Designing a nanobody against a bacterial PPC domain

The target is a bacterial PPC domain-containing protein, or possibly one domain of it. Its site is mostly strands and loops, with a helix contributing, and mixes charged side chains with nonpolar ones.

Target sequence: MWFFKPETFFLERLNHGADLLGSITEIFRQHRGRMGSFTAIGAVKKAHIAFYDQERKEYLDSVIDEPAEILSCVGNVSEVEGEISVHAHITLGYRDGIARGGHLLEGTEVFACELFGAILEGEVLCREFDDVTGLKLWKRE

Starting nanobody: QVQLQESGGGLVQAGGSLRLSCAASGSISSSNAMGWYRQAPGKQREFVAISVVNGPVYAGSVKGRFTISRDNAKNTVYLQMNSLEPEDTAVYYCNVRIGYDRYWGQGTQVTVSA

Here is the predicted structure of the unmutated complex.
């Protein structure tokens, strides 16, 4: 278990037409946020998400070229090999109230988005490959 | 285990076209996403296009001008770049995603003169 103090909280309005994941990444990088947590709501023009197949240890991509509500976009910021890594999941709402979601990938295009972020003060966590899951996870000592 | 070799970069005038190629060696499948990213001097590497099983995905800035295609028999992904603008000047990197791992090529320079 790792303990942090809040360094800075912020609100930001993302640009129309911007890449959702890329925008979040750039905001944390510009403010030197190596550790962070965030939530976002809004709408997307289209989505690129993935599902992790736990047996195959592979991501399965889905491209959904339809407008949707961002019901939630939640994630954290840490490092992989010394570089900022944003890990986010998104839940999307569609016309009939059907929800779809998954791991957020590049190519998810913002229609409108309001981001709340927290930059955390403390030990910088790094993700490393974990044989059991096939995922990059925070290293334990 | 996976090696990527980009080619097709060069100098071109605004309005011109280039076709980039990236050949992958090693164990990849048609379900492994392959794509292109670019990095301009002093900027971060940014998403350009990705080829996935259920359709290509493009960055908004290149949609309608760039076309990604894939030859699974050759493990090769292509980027046809039309109507090039000076803002497209960057090093273009090929990428394949296998699980969590991203494998990158060495990059190929594209320079678009006014």
């Amino acid at each position: 278990m790792w303990f942090f103090k809040p360094e800075t909280f912020f609100l930001e309005r993302l640009n129309h037409g911007a890449d959702l994941l890329g925008s979040i990444t750039e905001i944390f990088r510009q403010h030197r946020g190596r550790m962070g947590s965030f939530t976002a709501i809004g709408a997307v023009k289209k989505a690129h998400i993935a599902f992790y197949d736990q047996e195959r240890k592979e991501y399965l991509d889905s491209v959904i070229d339809e407008p949707a509500e961002i019901l939630s976009c939640v994630g954290n910021v840490s490092e992989v090999e010394g570089e900022i890594s944003v890990h986010a999941h998104i839940t999307l709402g569609y016309r009939d109230g059907i929800a779809r979601g998954g791991h957020l990938l590049e190519g998810t295009e913002v229609f409108a988005c309001e981001l709340f972020g927290a930059i955390l003060e403390g030990e910088v966590l790094c993700r490393e490959f974990d044989d059991v899951t096939g995922l990059k996870l925070w290293k334990r000592e | 285990q996976v090696q990527l070799q980009e080619s097709g970069g060069g100098l071109v005038q605004a309005g011109g076209s280039l076709r980039l190629s990236c050949a992958a060696s090693g164990s990849i499948s048609s379900s492994n996403a392959m794509g292109w990213y670019r990095q301009a001097p002093g900027k971060q590497r940014e998403f350009v296009a990705i080829s996935v099983v259920n359709g290509p995905v493009y960055a908004g800035s290149v949609k309608g001008r760039f076309t990604i295609s894939r030859d699974n028999a050759k493990n090769t992904v292509y980027l046809q770049m039309n109507s090039l603008e000076p803002e497209d000047t960057a090093v273009y990197y090929c990428n394949v995603r296998i699980g969590y791992d991203r494998y990158w090529g060495q990059g190929t320079q594209v320079t678009v003169s006014a």

Numbering runs sequentially along each chain, not by an antibody scheme. Target residues are always labelled as such; all others are the nanobody's. Every structure and outcome here is computed, not measured.

The nanobody starts out meeting the site with its framework and its CDR2 and CDR3 loops. Each step mutates the template, meaning the best design so far.

Step 1. How should G to R at position 99 rank against the template? This CDR3 glycine only grazes target K57 and Y59. Result: level in predicted binding, so G99 stays. The arginine rests against target K57, and V57 gains contact with target H48. Pairing like charges may offset the added packing.

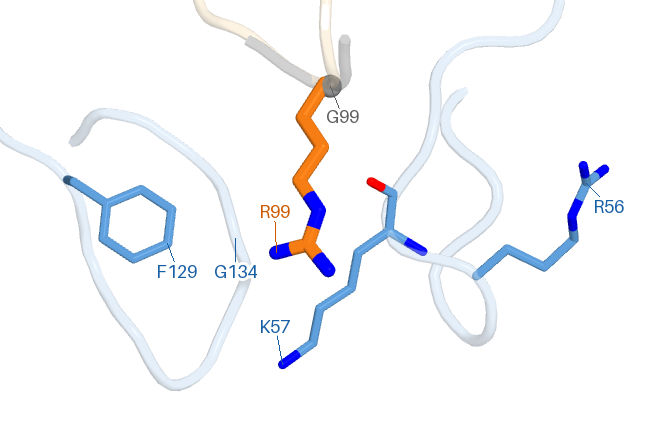
G to R at position 99, with the old residue gray, the new one orange, and target R56, K57, F129 and G134 blue. The close-ups each come from a single predicted structure, whose polar contacts are dashed; the text counts only contacts that most of the models share.

Step 2. Would Y to F at position 100 change binding? This CDR3 tyrosine lies against target Y59, L135 and K136. Result: no, essentially no difference is predicted, and the template stands. Phenylalanine contacts target Y59, H103 and L135, while framework Y37 meets target E106. The tyrosine hydroxyl appears dispensable.

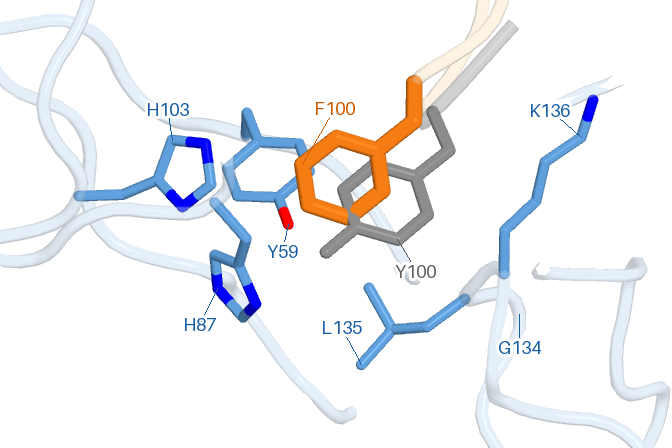
Y to F at position 100, with target Y59, H103, L135 and K136.

Step 3. Does R to K at position 97 hurt binding? R97, in CDR3, forms a salt bridge with target D61. Result: yes, predicted binding falls sharply, and R97 stays. The variant cannot be placed reliably on the target. Since lysine keeps the charge, arginine's reach and broad hydrogen-bonding tip probably matter.

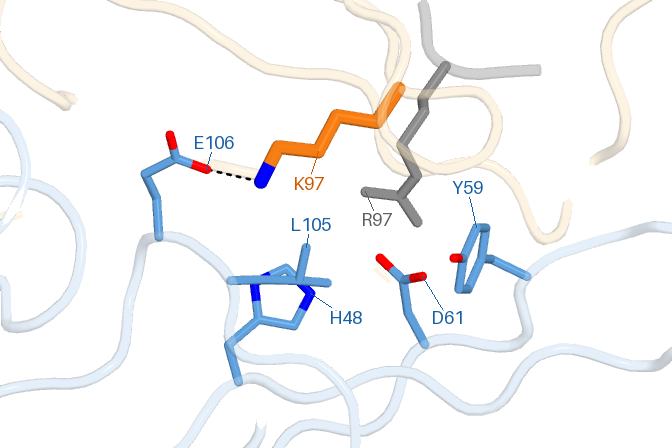
R to K at position 97, with target Y59, D61 and L105.

Step 4. Would N to Q at position 54 make binding weaker or stronger? N54, in CDR2, hydrogen-bonds to the backbone of target D61. Result: stronger, by prediction, and this becomes the template. Glutamine keeps that bond and adds contact with target V63, while Y37 settles against target E106. In this version of the loop, the extra reach may help.

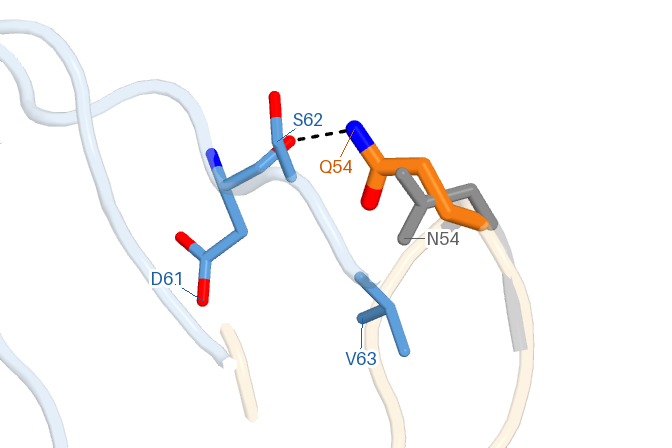
N to Q at position 54, with target D61, S62 and V63.

Step 5. Where should Y to D at position 100 rank? The tyrosine leans on target Y59, L135 and K136. Result: above the template in predicted binding, so D100 is carried forward. Aspartate still touches target Y59 and L135, and hydrogen-bonds to target Y59 and the backbone of target K136. The G99 backbone also bonds to target E58. These polar contacts seem worth more than a ring.

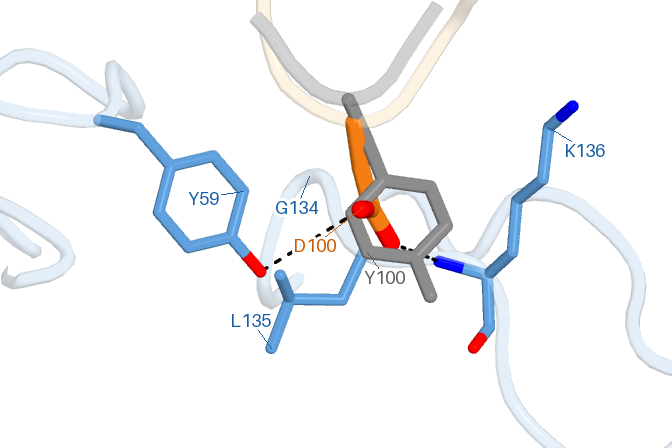
Y to D at position 100, with target Y59, G134, L135 and K136.

Step 6. Would V to I at position 52, with R to K at position 97, alter binding? V52, in CDR2, touches target D61, the salt-bridge partner of R97. Result: yes, it is predicted to be far weaker, and neither is kept. No dependable binding arrangement emerges. Lysine alone does similar damage in step 3, so the isoleucine cannot be judged.

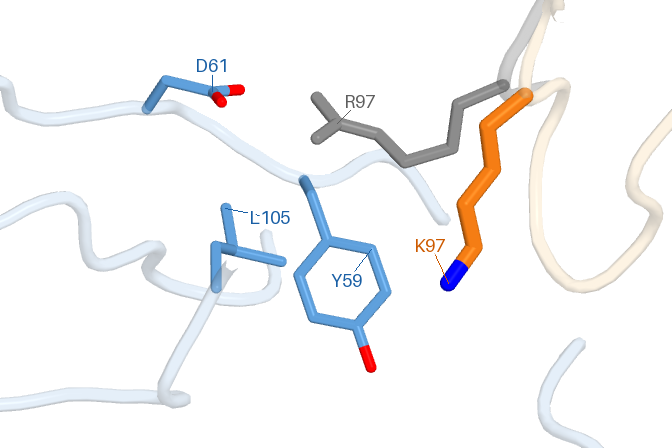
R to K at position 97, overlaid on the template's pose, with target Y59, D61 and L105.

Step 7. Does S to T at position 31 harm binding? This CDR1 serine has no lasting contact with the target. Result: no, predicted binding is essentially unchanged, and S31 stays. Q54 gains contact with target D61, but threonine also sits clear of the target, which probably explains the tolerance.

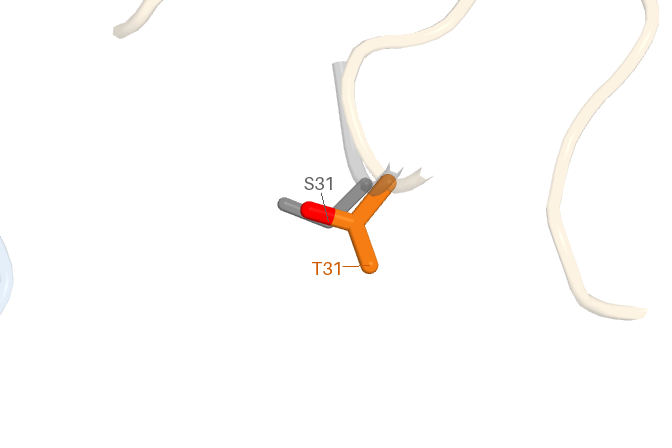
S to T at position 31, with no target residue near enough to draw.

Step 8. Would V to P at position 53, with P to T at position 56, weaken or strengthen binding? In CDR2, V53 makes no consistent target contact and P56 just brushes target K46. Result: much weaker binding is expected, and both are dropped. Neither new residue engages the target. R97 gains contact with target L105, but G99 loses its backbone bond to target E58. Proline at 53 may distort the loop, though it is not tested alone.

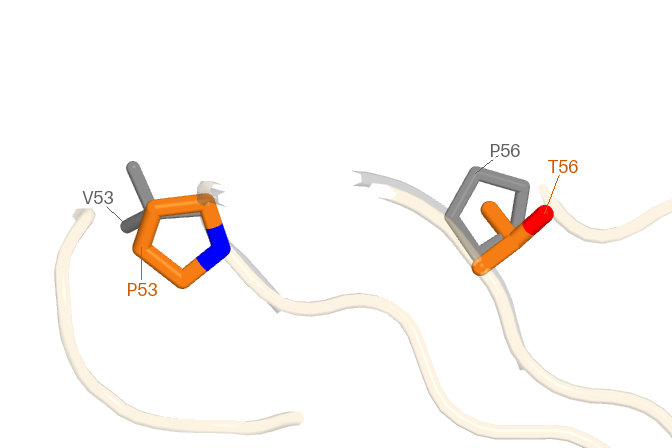
V to P at position 53 and P to T at position 56, with no target residue near enough to draw.

Step 9. How should V to L at position 57 compare with the template? This CDR2 valine nestles against target H48, V63 and G107. Result: far below it in predicted binding, so V57 stays. Leucine retains only target V63, and the nanobody shifts. Y37 loses a hydrogen bond to target E106, Q44 its contact with target R29, and G99 its bond to target E58. The longer side chain probably does not fit.

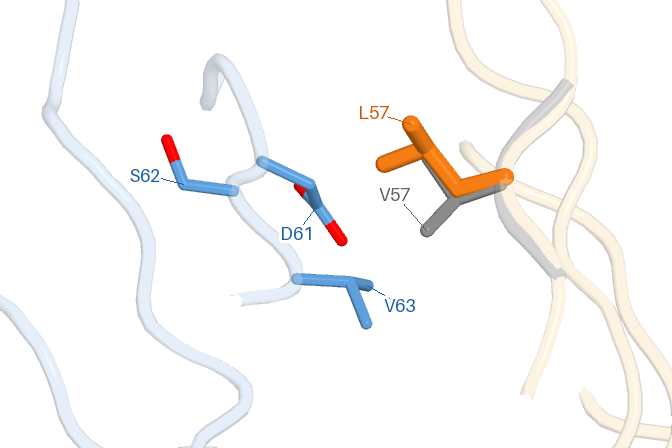
V to L at position 57, with the template overlaid on the new pose beside target D61, S62 and V63.

Step 10. Would P to W at position 56, with R to Q at position 97, make a difference? P56 skims target K46, and R97 pairs with target D61. Result: yes, modelled binding is far weaker, and the template stands. The complex is too uncertain to read contacts from. Neutral glutamine cannot form the salt bridge, a plausible cause, but the bulky tryptophan may contribute.

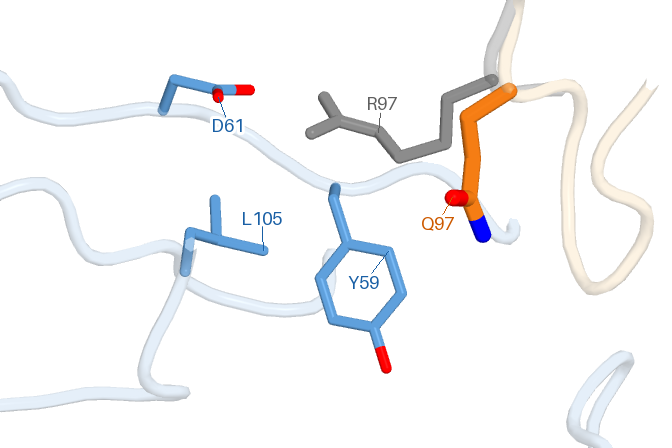
R to Q at position 97, overlaid on the template's pose, with target Y59, D61 and L105.

Step 11. Does D to Y at position 100, with R to F at position 102, hurt binding? In CDR3, D100 bonds to target Y59 and the target K136 backbone and touches target L135; R102 forms a salt bridge with target E106. Result: yes, the predicted loss is large, and neither is kept. Tyrosine lies against target Y59, H103, L135 and K136 without those bonds, phenylalanine finds no stable partner, and G99 loses its bond to target E58. Step 5 suggests the tyrosine costs something; the missing salt bridge probably adds to it.

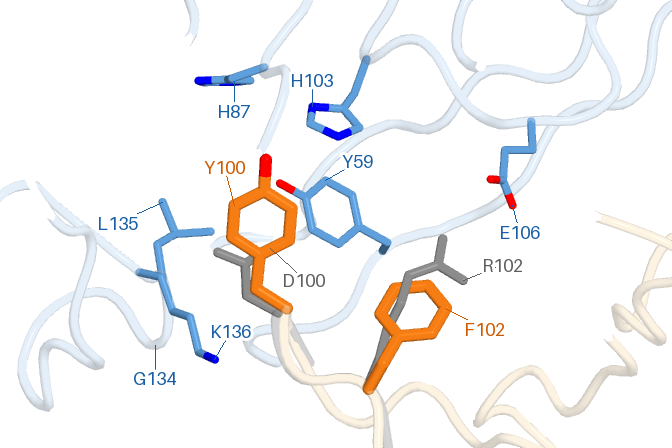
D to Y at position 100 and R to F at position 102, with target Y59, H103, E106, L135 and K136.

Step 12. Would G to W at position 55 give weaker or stronger binding? This CDR2 glycine lightly touches target V63. Result: far weaker, by prediction, so G55 stays. No trustworthy placement is found. Tryptophan may crowd the target, or the loop may need a backbone shape that glycine adopts easily.

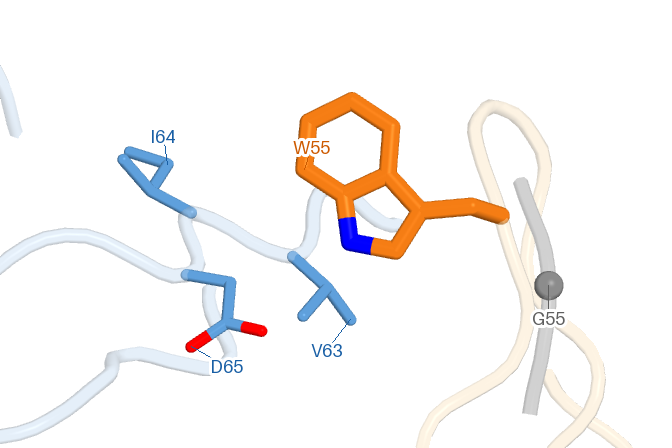
G to W at position 55, with target V63, I64 and D65.

Step 13. How should G to W at position 55, with R to G at position 102, rank? G55 grazes target V63, and R102 pairs with target E106. Result: far below the template in computed binding, and both are dropped. The binding geometry is again uncertain. Tryptophan alone suffices for such a loss, so the cost of removing R102 is unknown.

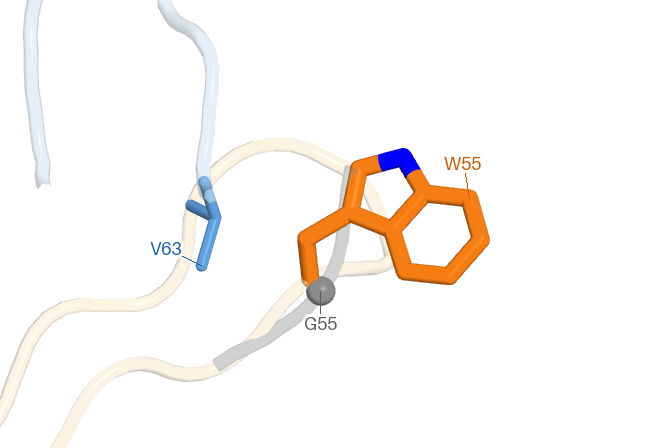
G to W at position 55, overlaid on the template's pose, with target V63.

Step 14. Would V to H at position 52 affect binding? The valine sits against target D61. Result: yes, weaker binding is predicted, and V52 stays. Histidine hydrogen-bonds to target H48 and touches target D61 and V63. These contacts do not explain the loss; burying a larger, polar ring may carry a cost.

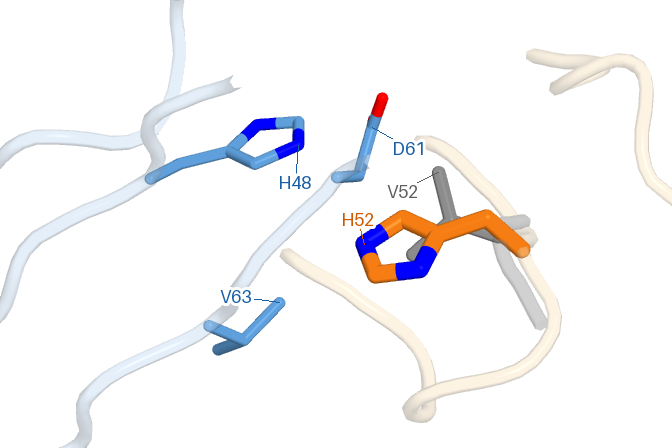
V to H at position 52, with target H48, D61 and V63.

Step 15. Does Q to N at position 54, with P to T at position 56, hurt binding? Q54 hydrogen-bonds to the backbone of target D61 and V63, while P56 brushes target K46. Result: no, it is predicted to help, and both are kept. Asparagine only skims target D61, S62 and V63, and Q44 loses contact with target E26, but the T56 backbone bonds to target K46. Replacing proline may free the loop to make this bond, though neither mutation is tested alone on this template.

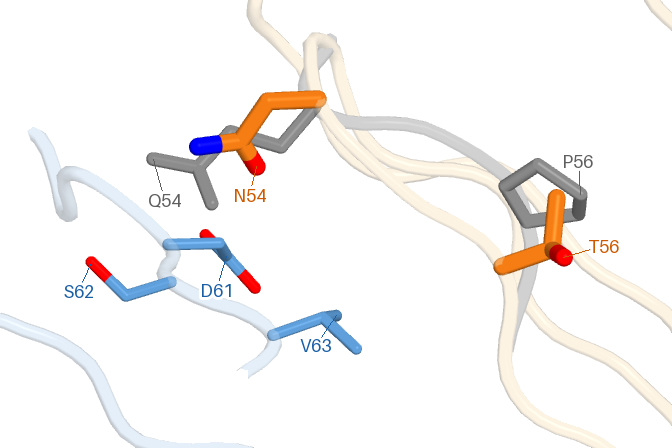
Q to N at position 54 and P to T at position 56, with target D61, S62 and V63.

The best design comes from step 15, with a confidently modelled interface and far better predicted binding than the start. Since position 54 has reverted, it differs only by P to T at position 56 and Y to D at position 100.

Final nanobody: QVQLQESGGGLVQAGGSLRLSCAASGSISSSNAMGWYRQAPGKQREFVAISVVNGTVYAGSVKGRFTISRDNAKNTVYLQMNSLEPEDTAVYYCNVRIGDDRYWGQGTQVTVSA

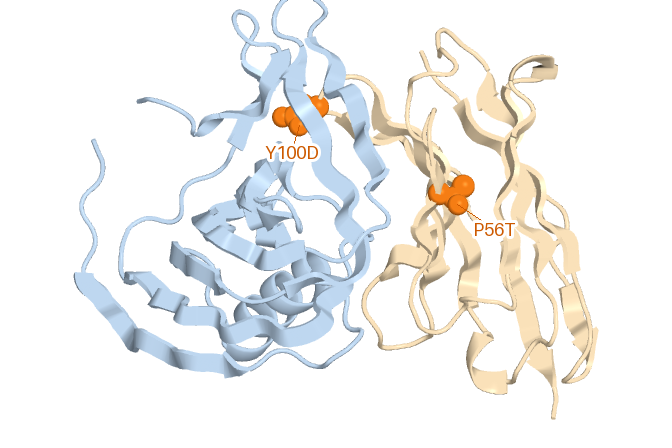
The final complex, with the target pale blue, the nanobody pale orange and side chains that differ from the start as orange spheres.

Against this target, the predictions favor a charge-matched CDR3: arginine at 97 for target D61, R102 for target E106, and the untested D101 for target K136. At 100 they prefer a small, hydrogen-bonding aspartate to an aromatic ring. In CDR2 they favor compact valines at 52 and 57, glycine at 55, and T56 alongside N54. The framework, never mutated here, adds Y37 and F47 at target E106, Q44 at target R29, and K63 at target E109.

The predictions argue against replacing R97, even with lysine, and against extra bulk at 52, 55 or 57. Proline at 53 and removal of R102 are also suspect, though each appears only in combination with another mutation.